An antibody Fv against a bacterial DUF2442 domain-containing protein

The surface covered by this antibody ran from a short helix of the target, across several strands and an adjoining loop, to the C-terminal tail. The effects on binding were predicted from computer-generated structures of the interface, and neither structures nor outcomes were measured.

Target sequence: MLQPKVTAVKPLPDYKLLLDFETGEKKIFDVGPYIQGDWYGKLRDISVFHTVHIAGHTVAWADGQDIAPHELYDDSVPAS

Starting binder: VH: EVQLVESGGALVQPGRSLRLSCAASGFTFGYVAMHWVRQAPGKGLEWVSGIKVSDLTTGYADSVKGRFTISRDNAKNSLYLQVNSLRAEDTALYYCVKEINSYYDSYGYQDSSGYWGQGTLVTVSS VL: DIVMTQFPLSLPVTPGEPASISCRSSQSLQLIDGYNLLDWYLQKPGQSPQLLIYLNSYRISGVPDRFSGSGSGTDFTLKISRVEAEDVGVYYCMQDLTNYTFGQGTRLEIK

Predicted complex (target, then binder):
Amino acid sequence: MLQPKVTAVKPLPDYKLLLDFETGEKKIFDVGPYIQGDWYGKLRDISVFHTVHIAGHTVAWADGQDIAPHELYDDSVPAS
Amino acid sequence: EVQLVESGGALVQPGRSLRLSCAASGFTFGYVAMHWVRQAPGKGLEWVSGIKVSDLTTGYADSVKGRFTISRDNAKNSLYLQVNSLRAEDTALYYCVKEINSYYDSYGYQDSSGYWGQGTLVTVSS
Amino acid sequence: DIVMTQFPLSLPVTPGEPASISCRSSQSLQLIDGYNLLDWYLQKPGQSPQLLIYLNSYRISGVPDRFSGSGSGTDFTLKISRVEAEDVGVYYCMQDLTNYTFGQGTRLEIK
Repeated sequence: MLQPKVTAVKPLPDYKLLLDFETGEKKIFDVGPYIQGDWYGKLRDISVFHTVHIAGHTVAWADGQDIAPHELYDDSVPAS
Repeated sequence: EVQLVESGGALVQPGRSLRLSCAASGFTFGYVAMHWVRQAPGKGLEWVSGIKVSDLTTGYADSVKGRFTISRDNAKNSLYLQVNSLRAEDTALYYCVKEINSYYDSYGYQDSSGYWGQGTLVTVSS
Repeated sequence: DIVMTQFPLSLPVTPGEPASISCRSSQSLQLIDGYNLLDWYLQKPGQSPQLLIYLNSYRISGVPDRFSGSGSGTDFTLKISRVEAEDVGVYYCMQDLTNYTFGQGTRLEIK
């Protein structure tokens, strides 16, 4: 099944993302578990974390890190 | 530095139309949701419309639904507001507003200036 | 639409004294992680609005620590511990849960 498309992203404190989906849902995704190793560990720098943006059906950071689209939707929780 | 420069405001008669524009620079425009907020002379702030990065996701205040249309051209780093069937109560300074992911600014890594333009004045008068 | 209601609408304050501005939303603005989608703006005379407090918790860079946000859910307060002459202007709360909605504004003046 095709996951809903993410339409907006806002970085929250504690390495979380507030996401809007085309369904009208707002969800919170926790990036913290991804922030390890050399590549994703760069996201620990808040100035890098802040570069998050919509990239197609997912989010990406300026350095090229991204999140699998189905993980973005399926592993996020309702924001309220 | 973030810059937002509005244009297209004018003095017009009721029932006429205008197209407001906002030229953006200093950030990757296509990554960011954008808004129009207006302020009538001597009055408070009123959100008018917003557009998300997805070209199908727009919102409007009840007072402007059916008359105003927000759009964006990411290739031109531009935000637009088509304002039709203007009424006296639409008289206001119209601000272009970049959506804020501003917890970064609280750490002091980014200047928050330029998140709002200086506005373009629309006056609707007989 | 979420209605935002501010009190008071006019707030004369003696310099050096504290001030509090209340904002109430018609729906909860609290996210499951505890943050509230409620921002505070100041519009100084003749200027565009400027963001002061993000998520009712985070002061924007350059905002003095005498400004703070408190409350959660539907009831929020902006506090200024010692008002200074540069603090005059109109304060707005704004919700960001569904579109934007501003409170009516609170005009802070030195008396």

Numbering is sequential along each chain, and residues without a heavy-chain or light-chain label are the target's. At the start, heavy-chain CDR3 lay across Pro11 and the helix bearing Ile46 and His50, while heavy-chain CDR2 reached Asp20 and Ile54. The light chain covered Pro13, Leu18, Ile28 and Ala79.

The first mutant changed heavy-chain threonine 57 to serine and heavy-chain tyrosine 109 to leucine. Its predicted affinity class was essentially unaltered, and the starting design was retained. The serine grazed Thr7 as the threonine had, and the leucine took over the tyrosine's hydrophobic contact with Ile46.

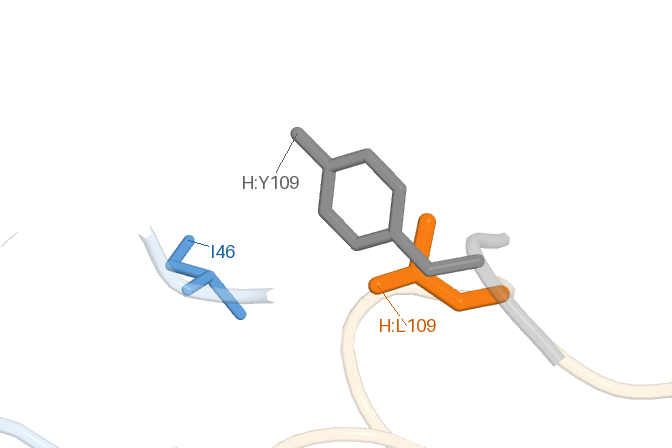
Heavy-chain tyrosine 109 to leucine beside Ile46, with the old side chain gray, the new one orange and the target blue. Throughout, dashed lines are the polar contacts of just the one model drawn; only those that persist from model to model count as bonds in the text.

With heavy-chain valine 53 to proline and light-chain isoleucine 32 to threonine, the complex was predicted to form more readily. The proline gave up the valine's contact with Ile54. The threonine kept the backbone pairing with Ala79 and added hydrogen bonds to the backbone of Pro78, Ala79 and Ser80. A hydroxyl suits an exposed tail backbone and plausibly explained the gain, although neither replacement was tested alone. Both were carried forward.

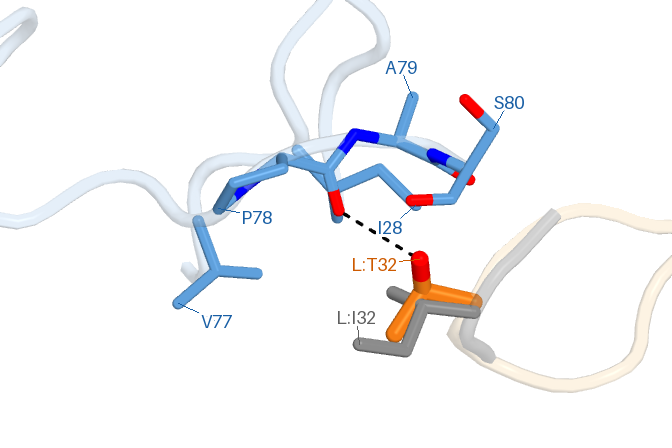
Light-chain isoleucine 32 to threonine beside Pro78, Ala79 and Ser80.

Modelled binding after heavy-chain leucine 56 to glycine and heavy-chain isoleucine 100 to glycine improved. Neither position had much contact before or after. However, heavy-chain Glu99 gained a salt bridge with Lys10, and heavy-chain Asn101 a hydrogen bond to the His50 backbone, so the glycines may have let neighbouring residues settle more favorably. This mutant became the best design so far.

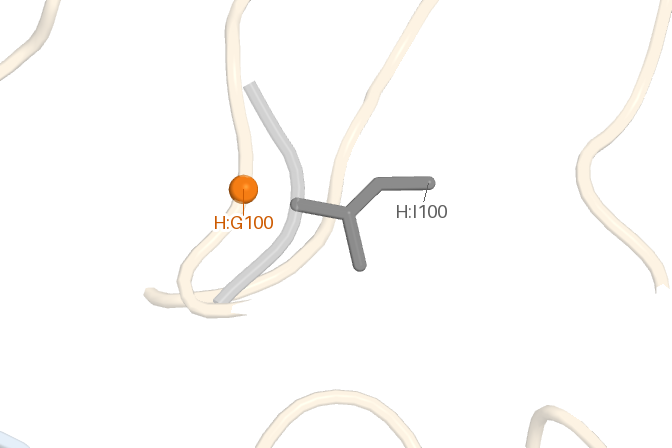
Heavy-chain isoleucine 100 to glycine, with no target residue near enough to show.

For heavy-chain tyrosine 31 to phenylalanine with heavy-chain tyrosine 104 to arginine, predicted affinity was severely compromised, and the pair was dropped. The phenylalanine still lay against His53 but lacked the hydroxyl that had hydrogen-bonded to it. Heavy-chain Tyr104 had nestled among Pro11, Ile46, Phe49 and His50, whereas the arginine found no lasting contact. A charged, flexible side chain was probably a poor fit for this largely hydrophobic patch.

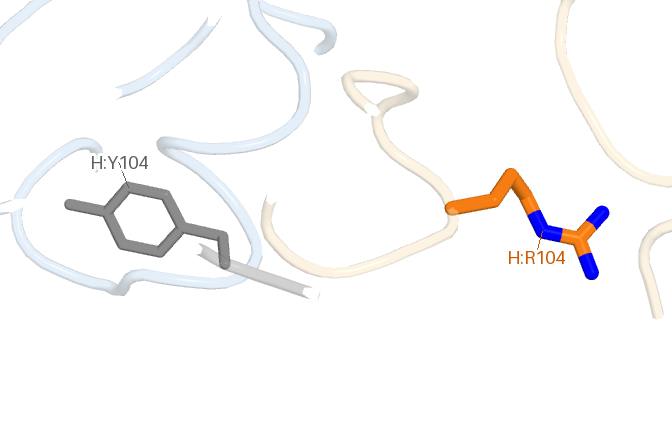
Heavy-chain tyrosine 104 to arginine, with the old binder overlaid on the new pose and no target residue in range.

When the binder underwent heavy-chain lysine 52 to serine and heavy-chain aspartate 55 to serine, the complex was expected to form less readily. The serine at heavy-chain 52 still touched Thr7, but the lysine's salt bridge with Asp20 was gone. The aspartate had only skimmed Lys5 and Thr7, making the lost charge pair the likelier cause. Neither serine was kept.

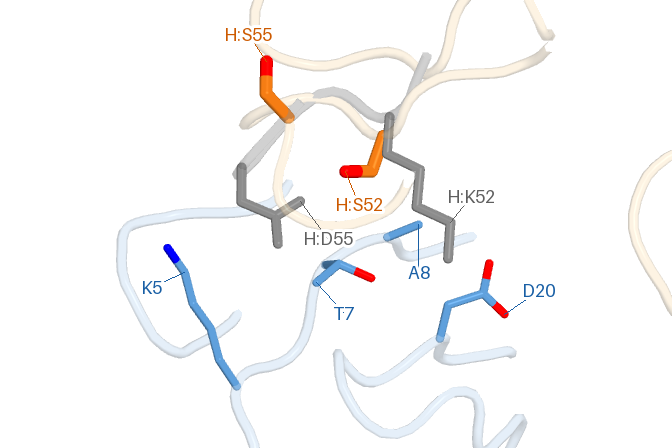
Heavy-chain lysine 52 to serine and aspartate 55 to serine near Lys5, Thr7 and Asp20.

Computed binding after heavy-chain aspartate 55 to glycine and heavy-chain tyrosine 107 to lysine deteriorated, and both were discarded. The glycine lost only the aspartate's faint contacts, but the lysine abandoned Ile46, a nonpolar partner with little to offer a charge. Hydrogen bonds from heavy-chain Asp111 and Ser112 to His50 also disappeared.

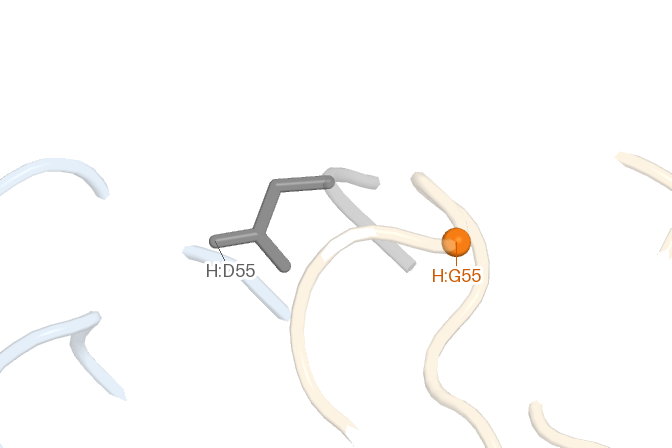
Heavy-chain aspartate 55 to glycine, with the old binder overlaid on the new pose and no target residue nearby.

The predicted affinity class for heavy-chain tyrosine 104 to arginine with heavy-chain tyrosine 109 to arginine fell sharply. The first arginine only brushed Ile46 and His50, and the second lost the tyrosine's hold on Ile46, Ser47 and His50. Heavy-chain Tyr107 also left Ile46, suggesting that the aromatic cluster gripped the helix as a unit. The tyrosines stayed.

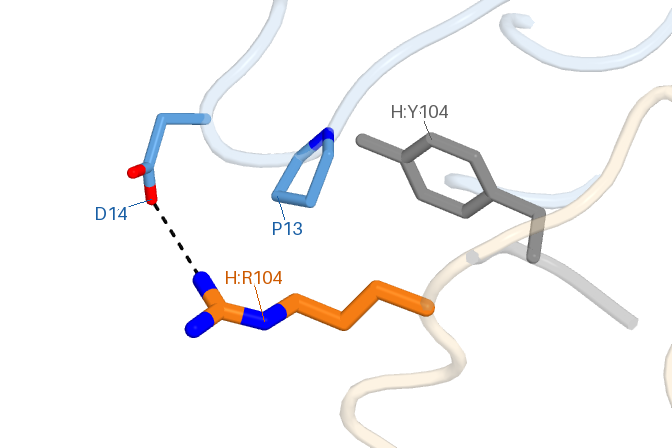
Heavy-chain tyrosine 104 to arginine near Pro13 and Asp14, with the old binder overlaid on the new pose.

With heavy-chain tyrosine 109 to threonine and light-chain aspartate 33 to glycine, the complex was predicted to form less readily, so neither was adopted. The threonine touched His50 but seemed too short to cover Ile46, which leucine had reached in the first mutant. The glycine lost the aspartate's contact with Ile28. Either loss could have mattered.

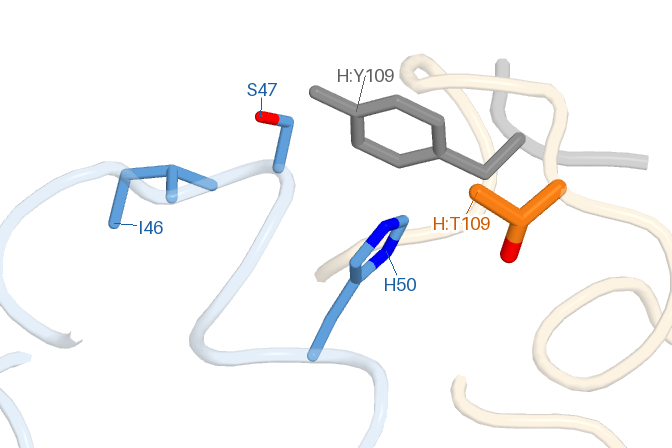
Heavy-chain tyrosine 109 to threonine beside Ile46, Ser47 and His50.

Modelled binding after heavy-chain glycine 100 to asparagine and heavy-chain tyrosine 103 to asparagine weakened, and the pair was set aside. Heavy-chain 100 stayed at the fringe of Lys10, while heavy-chain 103 traded a ring contact with Pro13 for a contact with His50. Between them, heavy-chain Asn101 lost Pro11 and its bond to the His50 backbone, perhaps because the loop had shifted.

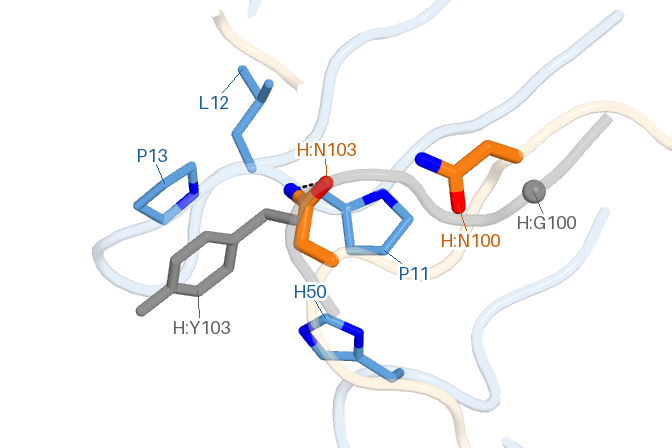
Heavy-chain tyrosine 103 to asparagine and glycine 100 to asparagine near Pro11, Pro13 and His50.

For heavy-chain tyrosine 31 to phenylalanine with light-chain leucine 37 to phenylalanine, expected affinity was heavily compromised. The hydrogen bond to His53 was again lost, as were those from heavy-chain Asp111 and Ser112 to His50. The light-chain ring added Leu12 to the leucine's Leu18 contact, but its bulk may have displaced the binder. The causes could not be separated, and neither replacement was retained.

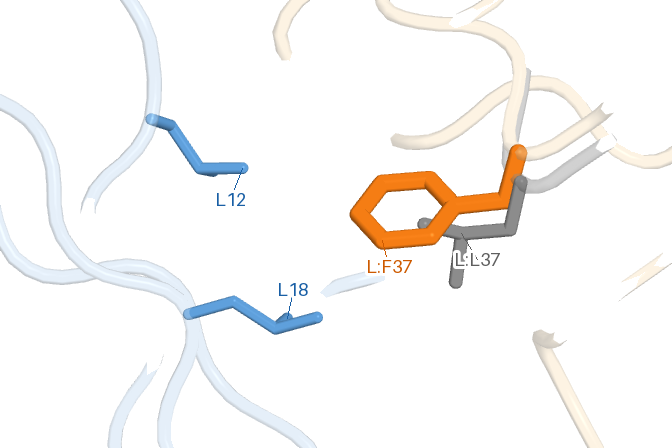
Light-chain leucine 37 to phenylalanine beside Leu12 and Leu18.

Given heavy-chain tyrosine 103 to tryptophan and light-chain threonine 32 to methionine, the complex was computed to form less readily. The tryptophan preserved the Pro13 contact. The methionine kept the backbone pairing with Ala79 but lost the threonine's hydrogen bond to the Pro78 backbone, consistent with a hydroxyl being useful there. The best design so far stood.

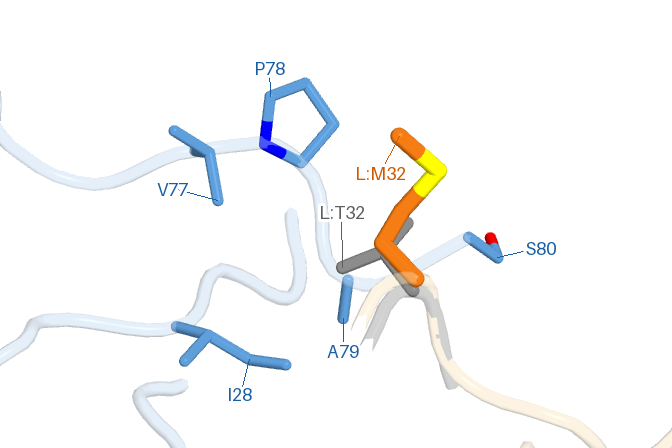
Light-chain threonine 32 to methionine beside Pro78, Ala79 and Ser80.

Predicted binding after heavy-chain glutamate 99 to tyrosine and light-chain aspartate 33 to glutamine deteriorated greatly, and both were dropped. The glutamine kept Ile28 and gained a hydrogen bond to Lys16. The tyrosine, however, could not replace the glutamate's salt bridge with Lys10, and nearby heavy-chain Asn101 and Tyr104 lost contacts too. The missing negative charge was the more probable cause.

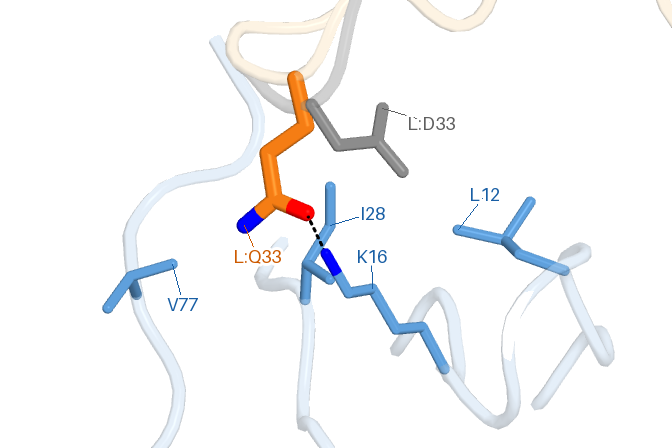
Light-chain aspartate 33 to glutamine near Lys16 and Ile28.

The modelled affinity class for heavy-chain tyrosine 107 to phenylalanine with light-chain leucine 97 to isoleucine was about the same. The phenylalanine still rested on Ile46, suggesting that the ring mattered more than the hydroxyl. The isoleucine loosened the leucine's contact with Lys26 at no evident cost. The best design so far was unchanged.

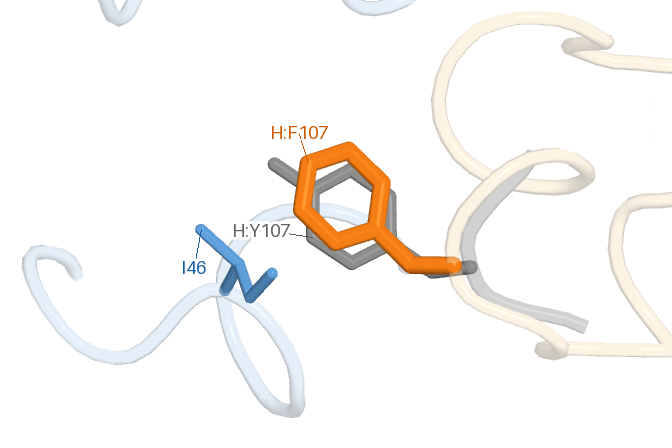
Heavy-chain tyrosine 107 to phenylalanine beside Ile46.

With heavy-chain serine 102 to isoleucine and heavy-chain tyrosine 104 to tryptophan, the complex was expected to form less readily. The isoleucine's backbone hydrogen-bonded to His50, where the serine had made no stable contact. The tryptophan, perhaps too large for the tyrosine's niche, kept His50 but exchanged Pro11, Ile46 and Phe49 for Pro13. Heavy-chain Glu99 also lost its salt bridge, and the mutant was not kept.

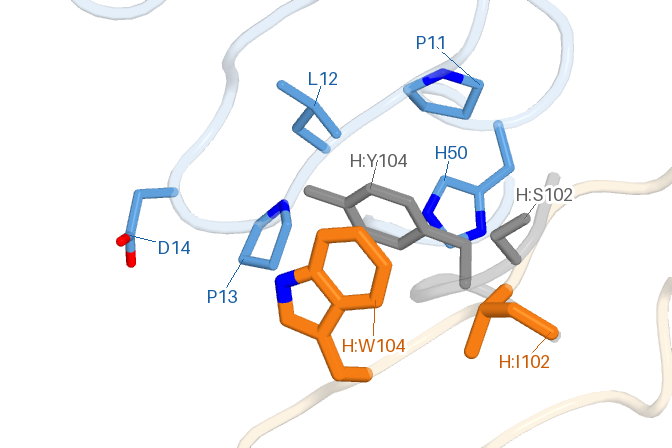
Heavy-chain tyrosine 104 to tryptophan and serine 102 to isoleucine near Pro11, Pro13 and His50, with the old binder overlaid on the new pose.

Computed binding after heavy-chain tyrosine 107 to lysine and light-chain aspartate 33 to glycine declined, and both were again discarded. As before, the lysine left Ile46 and the glycine left Ile28. New contacts from light-chain Tyr35 to Leu12 and the Pro13 backbone apparently did not compensate.

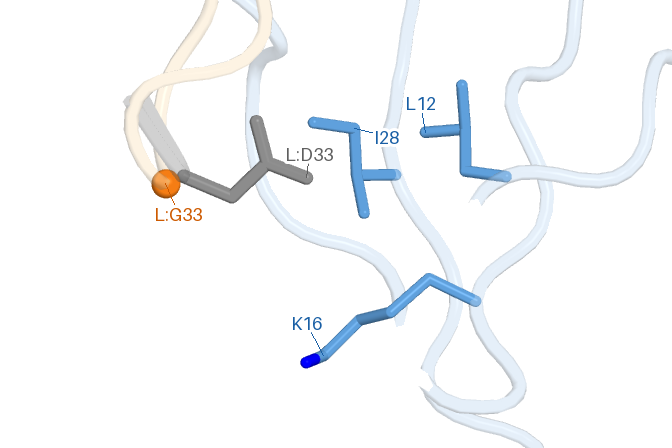
Light-chain aspartate 33 to glycine near Leu12, Lys16 and Ile28.

For heavy-chain serine 102 to leucine with light-chain tyrosine 58 to serine, predicted affinity was compromised, and neither was adopted. The leucine made new contacts with Lys10, Pro11, Leu12 and His50, but heavy-chain Tyr103 lost Pro13 and heavy-chain Tyr104 lost Pro11 and Phe49, suggesting crowding. The light-chain serine also gave up the tyrosine's contact with Pro13.

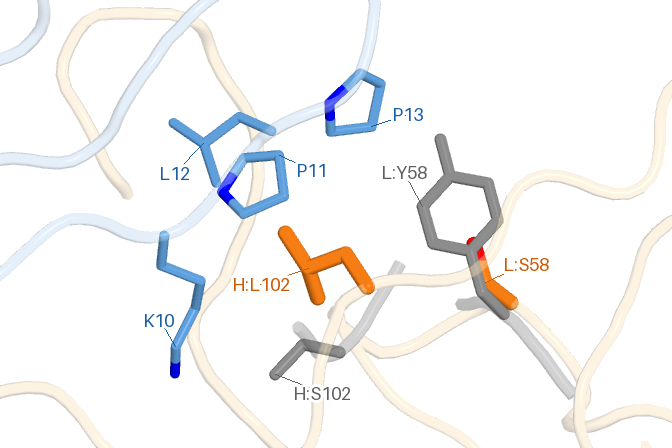
Heavy-chain serine 102 to leucine and light-chain tyrosine 58 to serine near Lys10, Pro11, Leu12 and Pro13.

The best design overall was the third mutant, carrying heavy-chain valine 53 to proline, leucine 56 to glycine and isoleucine 100 to glycine, plus light-chain isoleucine 32 to threonine. It was predicted to bind far better than the starting design, with moderate confidence in the modelled interface.

Final binder: VH: EVQLVESGGALVQPGRSLRLSCAASGFTFGYVAMHWVRQAPGKGLEWVSGIKPSDGTTGYADSVKGRFTISRDNAKNSLYLQVNSLRAEDTALYYCVKEGNSYYDSYGYQDSSGYWGQGTLVTVSS VL: DIVMTQFPLSLPVTPGEPASISCRSSQSLQLTDGYNLLDWYLQKPGQSPQLLIYLNSYRISGVPDRFSGSGSGTDFTLKISRVEAEDVGVYYCMQDLTNYTFGQGTRLEIK

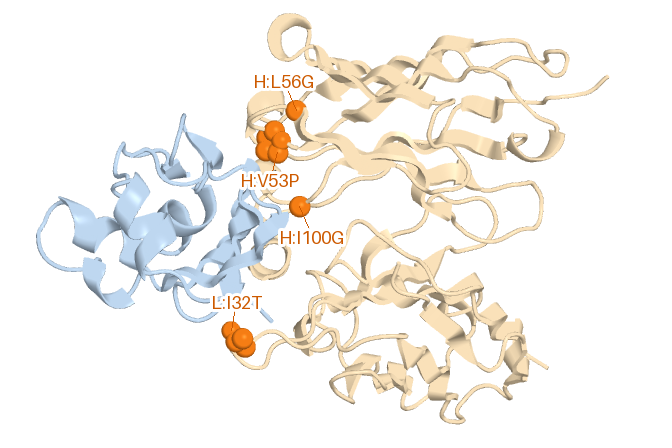
The final complex, with the target pale blue, the binder pale orange and side chains differing from the start as orange spheres.

Although every replacement was tested in a pair, the predictions favored a consistent chemistry. The target's helix was best covered by tyrosine at heavy-chain 104, an aromatic ring at heavy-chain 107 and a large hydrophobic side chain at heavy-chain 109. Pro13 was flanked by tyrosines at heavy-chain 103 and light-chain 58. Around these, the predictions favored charge pairs from heavy-chain Glu99 to Lys10 and heavy-chain Lys52 to Asp20, with hydroxyls from heavy-chain Tyr31 to His53 and light-chain Thr32 to the tail backbone. Glycine at heavy-chain 100 accompanied a better-seated CDR3. They disfavored positive charges against the Ile46 patch, removal of those salt bridges or hydroxyls, and extra bulk at heavy-chain 102 and 104 or light-chain 37, even when it brought new contacts.